Scientist: How does a binder get a grip on a surface crowded with carboxylates? Water already solvates them well, and this site on CutA1, a bacterial divalent ion tolerance protein, has only a few aromatic rings among its charges.

The target sequence is: MVVLTTTDSEDVAAELASGLVAAGLAACVQIGGPVRSLYRWEGEVKDEREWQLWIKTTYERLPEVNRHIEREHPYEVPEVLALPVLAGSEAYLDWVSEQTAR

The starting design, an 86-residue minibinder, is: GELSREERQELVEIHLRPAYAFIRAMSRRFEEATGGNEELAYRFRKASYRVARRIASRINDQSVEDAFRATVGRVAGLFRRFLRQA

Structure prediction before any mutation:
């Protein structure tokens, strides 16, 4: 699985990423950005700079990943999207499973 | 002069970085002070982040120091208010 979340601080992105890896909830987190985010919030169109987290994990860990993000993310309603991996190298996918095993 | 979009975003980042670090530190102290009340610490943290973002939305280069000082003051007020609920 790849979980996507986005924040308005690179330091917060690094802390979220570090916490997920340290807790064994993600094998790898890549931080991308900055990106330009345009969206409507509380009746206004926002135009903000954000950083993306690309979280490599498994379906089995998804509830814990979601809870970690919810607790630590600075947004009240954070973007948290889980994307299934259609295909990948066997060795890489096995590594992800090993790093996120309970 | 008028700030470009990029200049405004840079000031926002300069403010949010230390503000969020302060809020995380205060949230840890709050949890300790309340004997590990994670749910109340979570609510305090979320309220504090919202304050920091609202202040950031009005930021310019003349107000970065004032914005941080305001954030600290507001977060300290939230800390005391939420402690009374513990």
């Amino acid at each position: 699985m790849v979980v996507l979340t986005t924040t308005d601080s690179e330091d917060v992105a690094a802390e979220l990423a570090s916490g997920l890896v340290a807790a064994g909830l993600a094998a790898c987190v890549q931080i991308g950005g900055p990106v330009r985010s345009l969206y409507r919030w509380e009746g206004e169109v926002k135009d903000e700079r954000e950083w993306q987290l690309w979280i490599k994990t498994t379906y089995e860990r998804l509830p814990e990943v979601n809870r970690h993000i919810e607790r630590e993310h600075p947004y009240e309603v954070p973007e948290v999207l889980a994307l299934p991996v259609l295909a990948g190298s066997e060795a890489y996918l096995d590594w992800v499973s090993e790093q996120t095993a309970r | 002069g008028e700030l470009s979009r990029e200049e405004r975003q840079e000031l926002v980042e300069i403010h949010l970085r230390p503000a969020y670090a302060f809020i995380r530190a205060m949230s840890r102290r709050f949890e300790e002070a309340t004997g590990g009340n994670e749910e109340l610490a979570y609510r305090f943290r979320k309220a504090s982040y919202r304050v920091a973002r609202r202040i950031a939305s009005r930021i310019n280069d003349q107000s970065v120091e004032d914005a941080f000082r305001a954030t600290v003051g507001r977060v300290a007020g939230l800390f005391r208010r939420f402690l009374r609920q513990a």

Colleague: It has to make up for the water it displaces, through paired charges, hydrogen bonds and close packing. The starting design meets the site with its first and second helices. Every structure and binding effect here is a computer prediction, not a measurement.

Scientist: The first round tries K46R, in the binder's second helix. What happens?

Colleague: Computed binding goes down. K46 hydrogen-bonds to the target's backbone at E70, H73 and Y75, whereas the arginine version cannot be placed with confidence. Both are positive, so I infer that lysine's compact ammonium group fits among those carbonyls better than a broad, flat guanidinium. K46 stays.

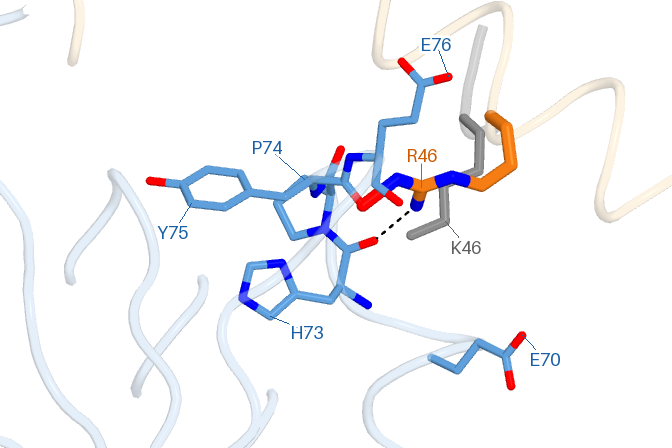
K46R, with the old side chain in gray, the new one in orange, and target residues E70, H73, P74, Y75 and E76 in blue. These views use one predicted model apiece and draw its polar contacts as dashes; the text goes by what most predictions agree on, which may be fewer bonds.

Scientist: What about Y20F, in the first helix?

Colleague: That replacement is disfavored by the calculation. Y20 hydrogen-bonds to the target's D8 and lies against D8, S9, V12 and P74. Phenylalanine keeps the ring without the hydroxyl, which suggests that the polar tip matters. No reliable pose emerges to show what the bare ring does.

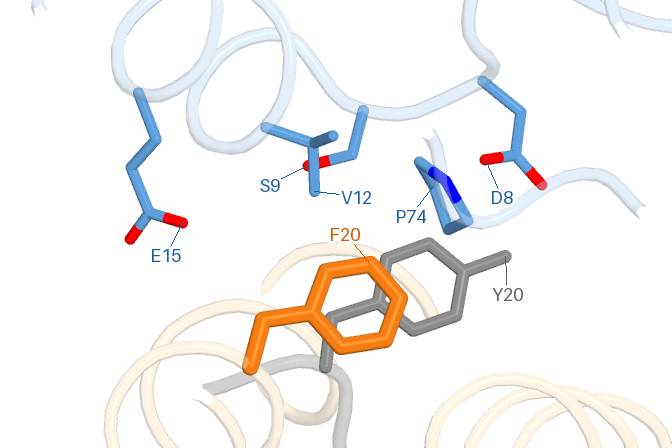
Y20F beside target residues D8, S9, V12, E15 and P74.

Scientist: And S57H, in the second helix?

Colleague: Predicted binding is about the same. Serine has no lasting contact with the target, while histidine touches the target's E48 and hydrogen-bonds to it. Elsewhere, the binder's R45 comes near the target's R71, a like charge. The effects might offset each other, or both might be small. The starting design stands.

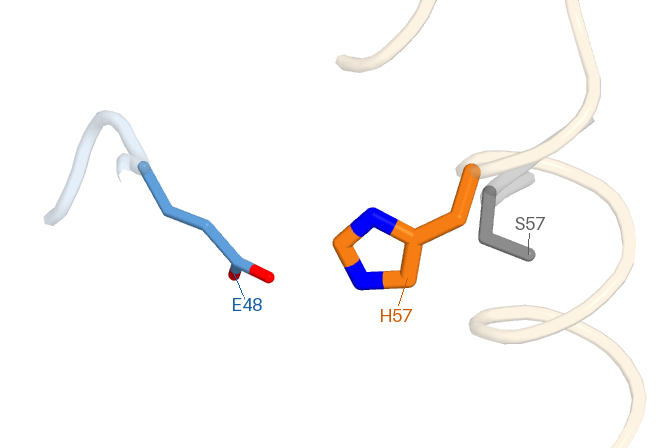
S57H with the target's E48.

Scientist: How does E13Q fare, in the first helix?

Colleague: It is predicted to bind more tightly. E13 forms a salt bridge with the target's R49 and rests against W51. Glutamine gives up the bridge, keeps the W51 contact and hydrogen-bonds to the backbone of the target's D8. Its amide can donate a hydrogen bond, which a carboxylate cannot, and shedding a negative charge probably suits this acidic surface. This becomes the best design so far.

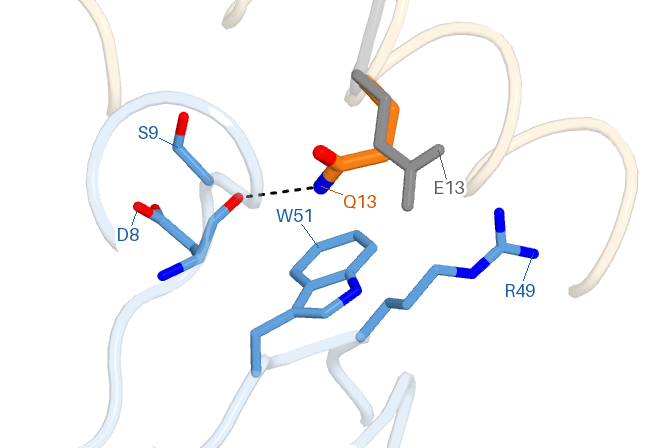
E13Q among target residues D8, S9, R49 and W51.

Scientist: With Q13 in place, what does S57H do?

Colleague: The calculation shows no real change. Histidine again supplies a hydrogen bond to the target's E48 that serine lacks, while the binder's R24 loses its packing against the target's E15. The replacement is not kept.

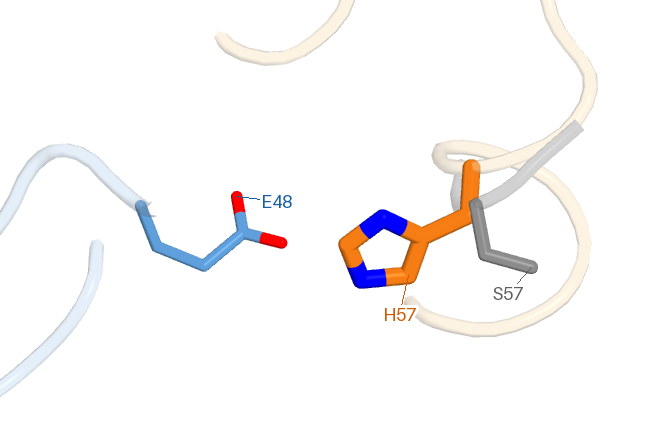
S57H in the Q13 design, with the target's E48.

Scientist: What comes of R53K, in the second helix?

Colleague: A predicted loss. R53 hydrogen-bonds to the backbone of the target's P74 and leans on Y75. Lysine still meets Y75, but trades the backbone bond for a salt bridge with the target's D8. Positive charge alone seems insufficient here, and arginine's reach and several donor groups may be what counts. R53 stays.

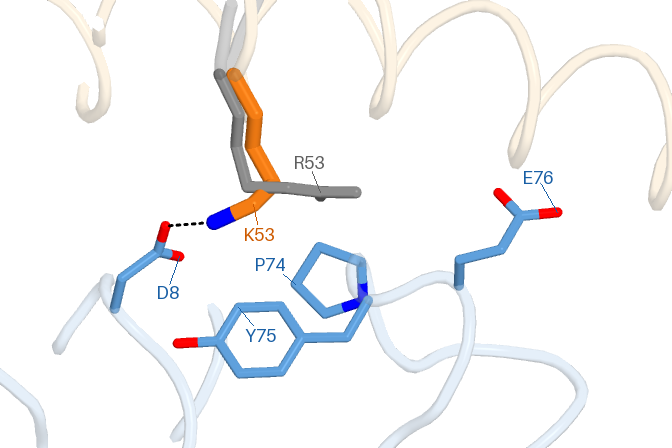
R53K near target residues D8, P74, Y75 and E76.

Scientist: And R17I, in the first helix?

Colleague: That design is expected to be a weaker binder. R17 both touches the target's D11 and forms a salt bridge with it. Isoleucine retains only the touch, probably leaving the carboxylate beside a hydrocarbon that cannot compensate its charge.

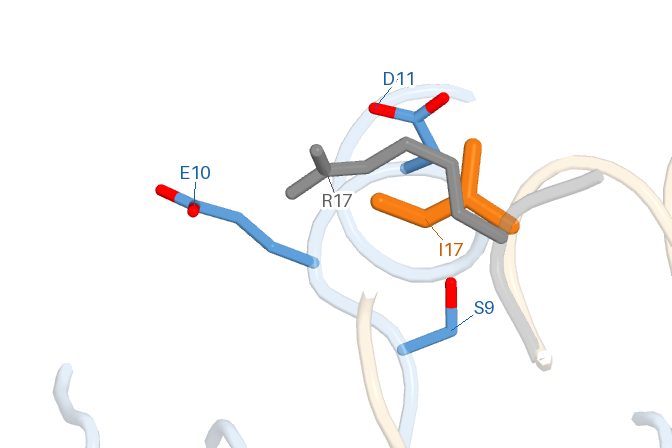
R17I with target residues S9, E10 and D11.

Scientist: Back at binder position 13, what does Q13N give?

Colleague: Computed binding goes down sharply. Q13 reaches both the target's D8 backbone and W51, but the asparagine design has no dependable placement. The amide is the same and the side chain is one methylene shorter, so reach is the likely problem. Q13 stays.

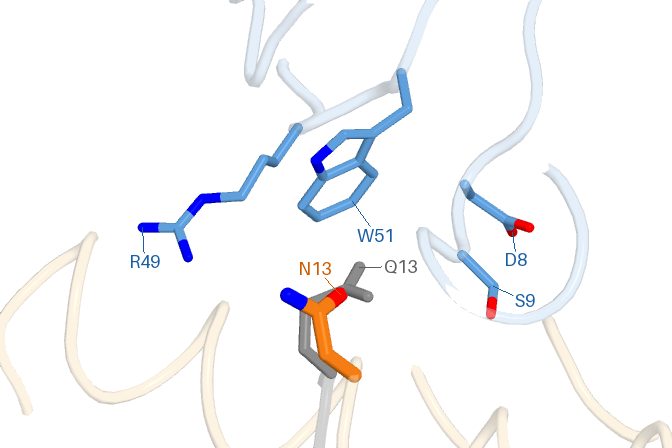
Q13N among target residues D8, S9, R49 and W51.

Scientist: How about R45K, in the second helix?

Colleague: It comes out about level in predicted binding. Both side chains hydrogen-bond to the backbone of the target's R71, and lysine adds a salt bridge with E72. That bridge may only just repay the cost of taking water from its charges. R45 remains in the best design so far.

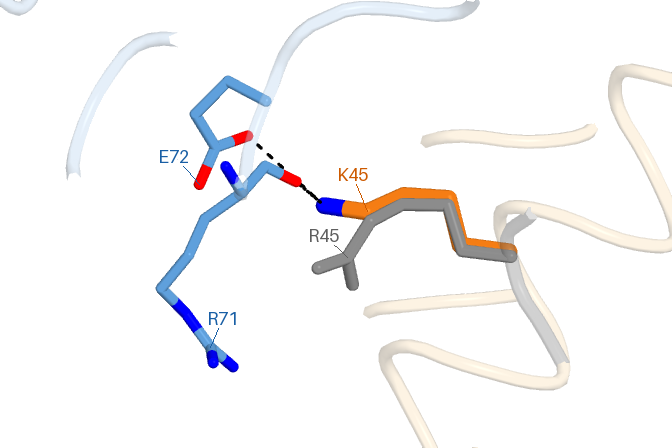
R45K beside target residues R71 and E72.

Scientist: What does Y42V do, about a turn earlier on that helix?

Colleague: It is favored by the calculation. In the best design so far, Y42 sits against the target's R71, and the smaller valine keeps that contact. Elsewhere, the binder's R45 gains a salt bridge with the target's E72, while the binder's Y20 loses contact with the target's V12. Removing the bulky ring may let neighbors settle differently, though the contacts do not clearly explain the gain. V42 is carried forward with Q13.

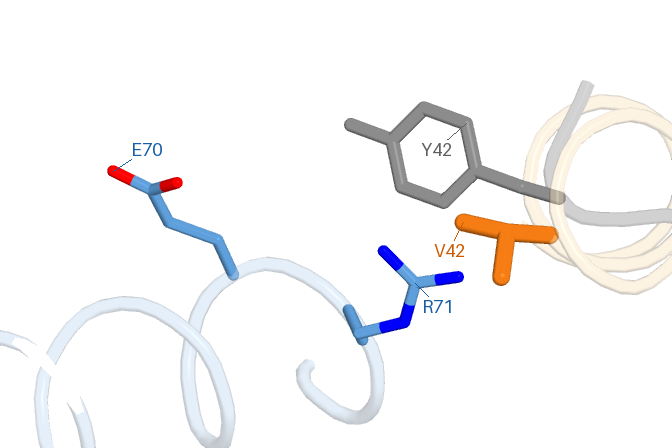
Y42V with target residues E70 and R71.

Scientist: And R17Y on that design?

Colleague: It is predicted to bind more weakly. Tyrosine lies against the target's D11 without arginine's salt bridge, just as isoleucine does. Two very different neutral side chains both fall short, which points to the charge. R17 stays.

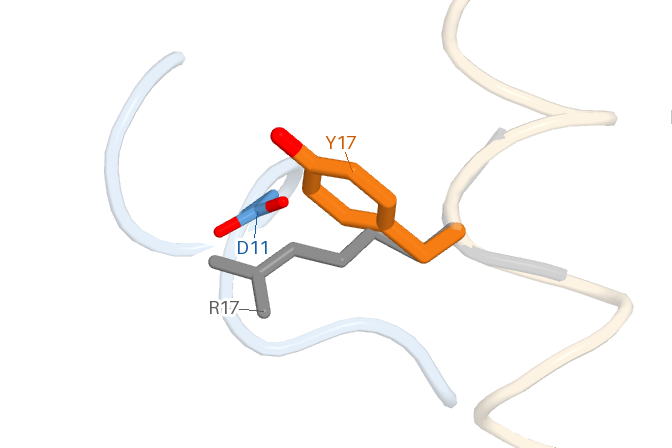
R17Y next to the target's D11.

Scientist: What happens with R45Y?

Colleague: Computed binding goes up. R45 has a hydrogen bond to the target's R71 backbone and a salt bridge with E72. Tyrosine instead bonds to the E72 backbone and spreads against E72, H73 and P74. The binder's Y20 shifts too, leaving the target's D8 and S9 to contact D11 and V12 and hydrogen-bond to E15. A ring plausibly covers this patch better than arginine or lysine, although the Y20 shift may contribute. Y45 joins the best design so far.

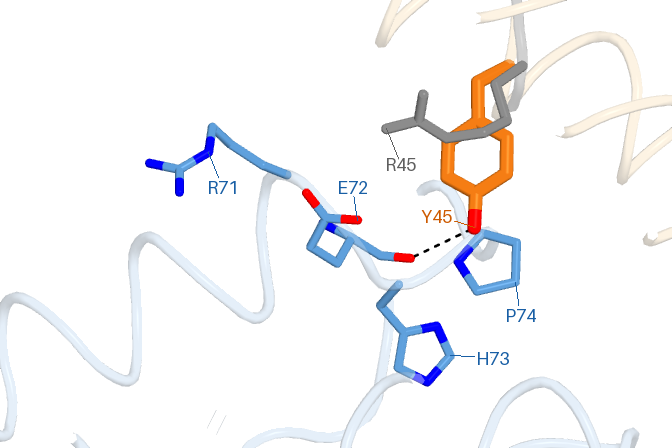
R45Y with target residues R71, E72, H73 and P74.

Scientist: Next door on the binder, how does K46S fare?

Colleague: It brings a large predicted loss. K46 bonds to the target's backbone at E70, H73 and Y75, and by now also runs alongside P74, Y75 and E76. The serine design yields no trustworthy pose. Serine is presumably too short to reach those carbonyls, and it has no charge. Taken with K46R, this suggests that both length and tip shape matter.

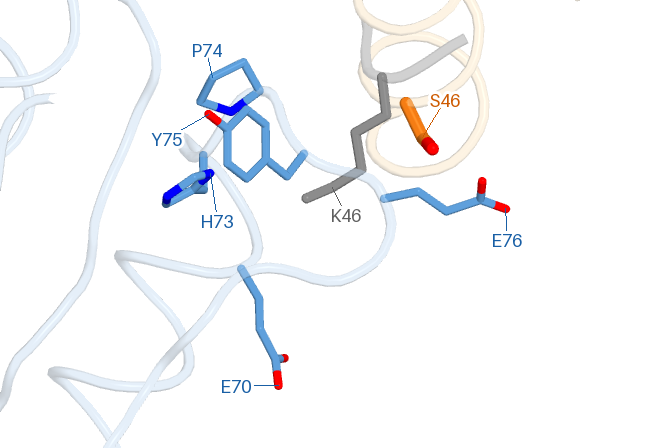
K46S among target residues E70, H73, P74, Y75 and E76.

Scientist: What about R53M?

Colleague: That design is expected to be a far weaker binder. In the best design so far, R53 now forms salt bridges with the target's D8 and E48, hydrogen-bonds to Y39 and rests on Y75. Methionine preserves only the Y75 contact. A hydrogen bond appears between the binder's Q9 and the target's E48, but apparently cannot make up for the lost polar network.

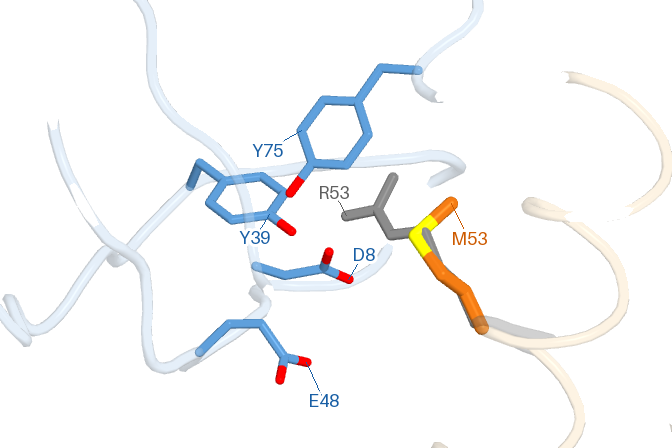
R53M with target residues D8, Y39, E48 and Y75.

Scientist: And A47I, also in the second helix?

Colleague: Computed binding is essentially unchanged. Alanine only grazes the target's E76, and isoleucine does no more. The added hydrocarbon seems to find nothing to cover, and A47 stays.

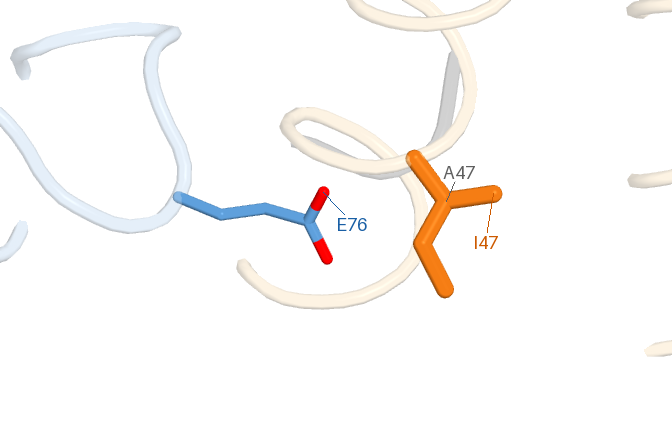
A47I near the target's E76.

Scientist: What does S57H do now that V42 and Y45 are present?

Colleague: The calculation neither favors nor disfavors it. Histidine rests against the target's E48, where serine has no stable contact, and the binder's R53 gains packing against the target's D8. These additions appear to be worth little, so S57 remains.

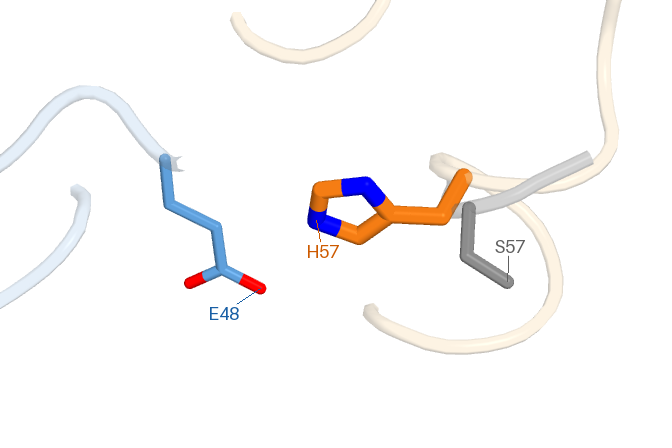
S57H in the design carrying Q13, V42 and Y45, with the target's E48.

Scientist: How does Q13I turn out?

Colleague: It is predicted to bind much more weakly. Isoleucine contacts the target's R49 and W51, but its side chain cannot make glutamine's hydrogen bond to the D8 backbone. The binder's Q9 also loses its bond to the target's R49 backbone. Alongside the glutamate and asparagine results, this suggests that the position needs a hydrogen-bond donor with glutamine's reach.

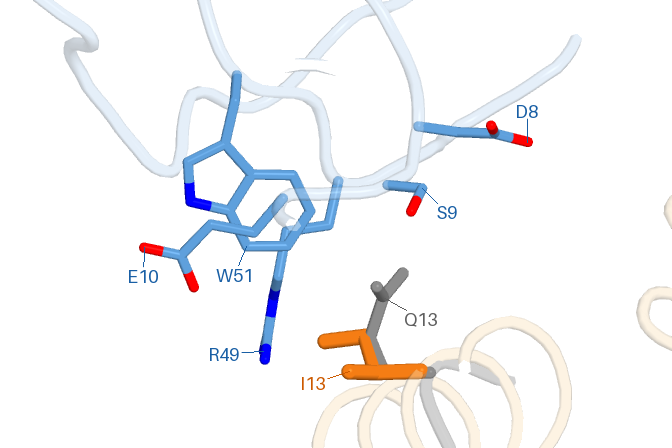
Q13I among target residues D8, S9, E10, R49 and W51.

Scientist: Which design is the best overall?

Colleague: The one carrying E13Q+Y42V+R45Y. It is predicted to bind far more tightly than the start, and its interface is modelled with confidence.

Its sequence is: GELSREERQELVQIHLRPAYAFIRAMSRRFEEATGGNEELAVRFYKASYRVARRIASRINDQSVEDAFRATVGRVAGLFRRFLRQA

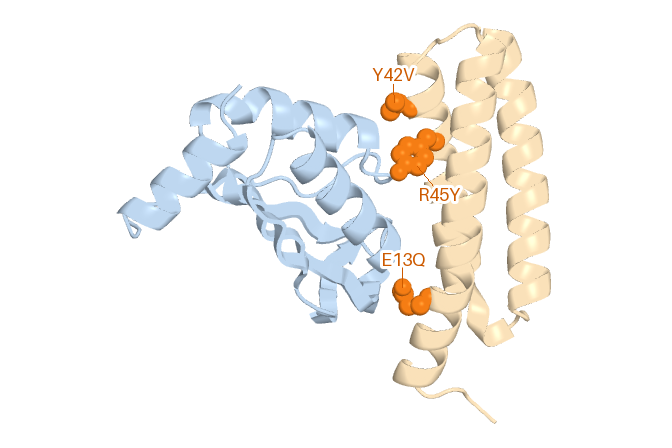
The whole final complex, with the target in pale blue, the binder in pale orange and the side chains of E13Q+Y42V+R45Y as orange spheres.

Scientist: So what does this target want from a binder?

Colleague: The predictions favor well-placed hydrogen-bond donors, with the target's backbone as an important partner. On the binder, that means glutamine at 13, reaching the target's D8 backbone beside W51, and lysine at 46, among the backbone carbonyls of the target's E70, H73 and Y75. They favor arginine at binder position 53, linking the target's D8, E48 and Y39, and at 17, pairing with the target's D11. Along the target's stretch from R71 to P74, they prefer the binder's compact V42 and aromatic Y45. Tyrosine is also preferred over phenylalanine at binder position 20, though that comparison comes before its contacts shift.

Further modelled salt bridges surround these positions, including the binder's R24, R50 and R54 with the target's E15, E76 and E42 respectively, but no round tests them.

Scientist: And what should a design avoid?

Colleague: The calculation disfavors shortening the side chain at binder position 13 or 46, and putting hydrophobic residues at 13, 17 or 53. It also argues against treating lysine and arginine as interchangeable, since 46 prefers one and 53 the other. Extra bulk at 47 and extra contacts at 57 bring no predicted gain. Nor is a salt bridge always the best use of a position: at both 13 and 45, computed binding goes up when a charged residue gives way to a neutral one that combines packing with a hydrogen bond to the target's backbone.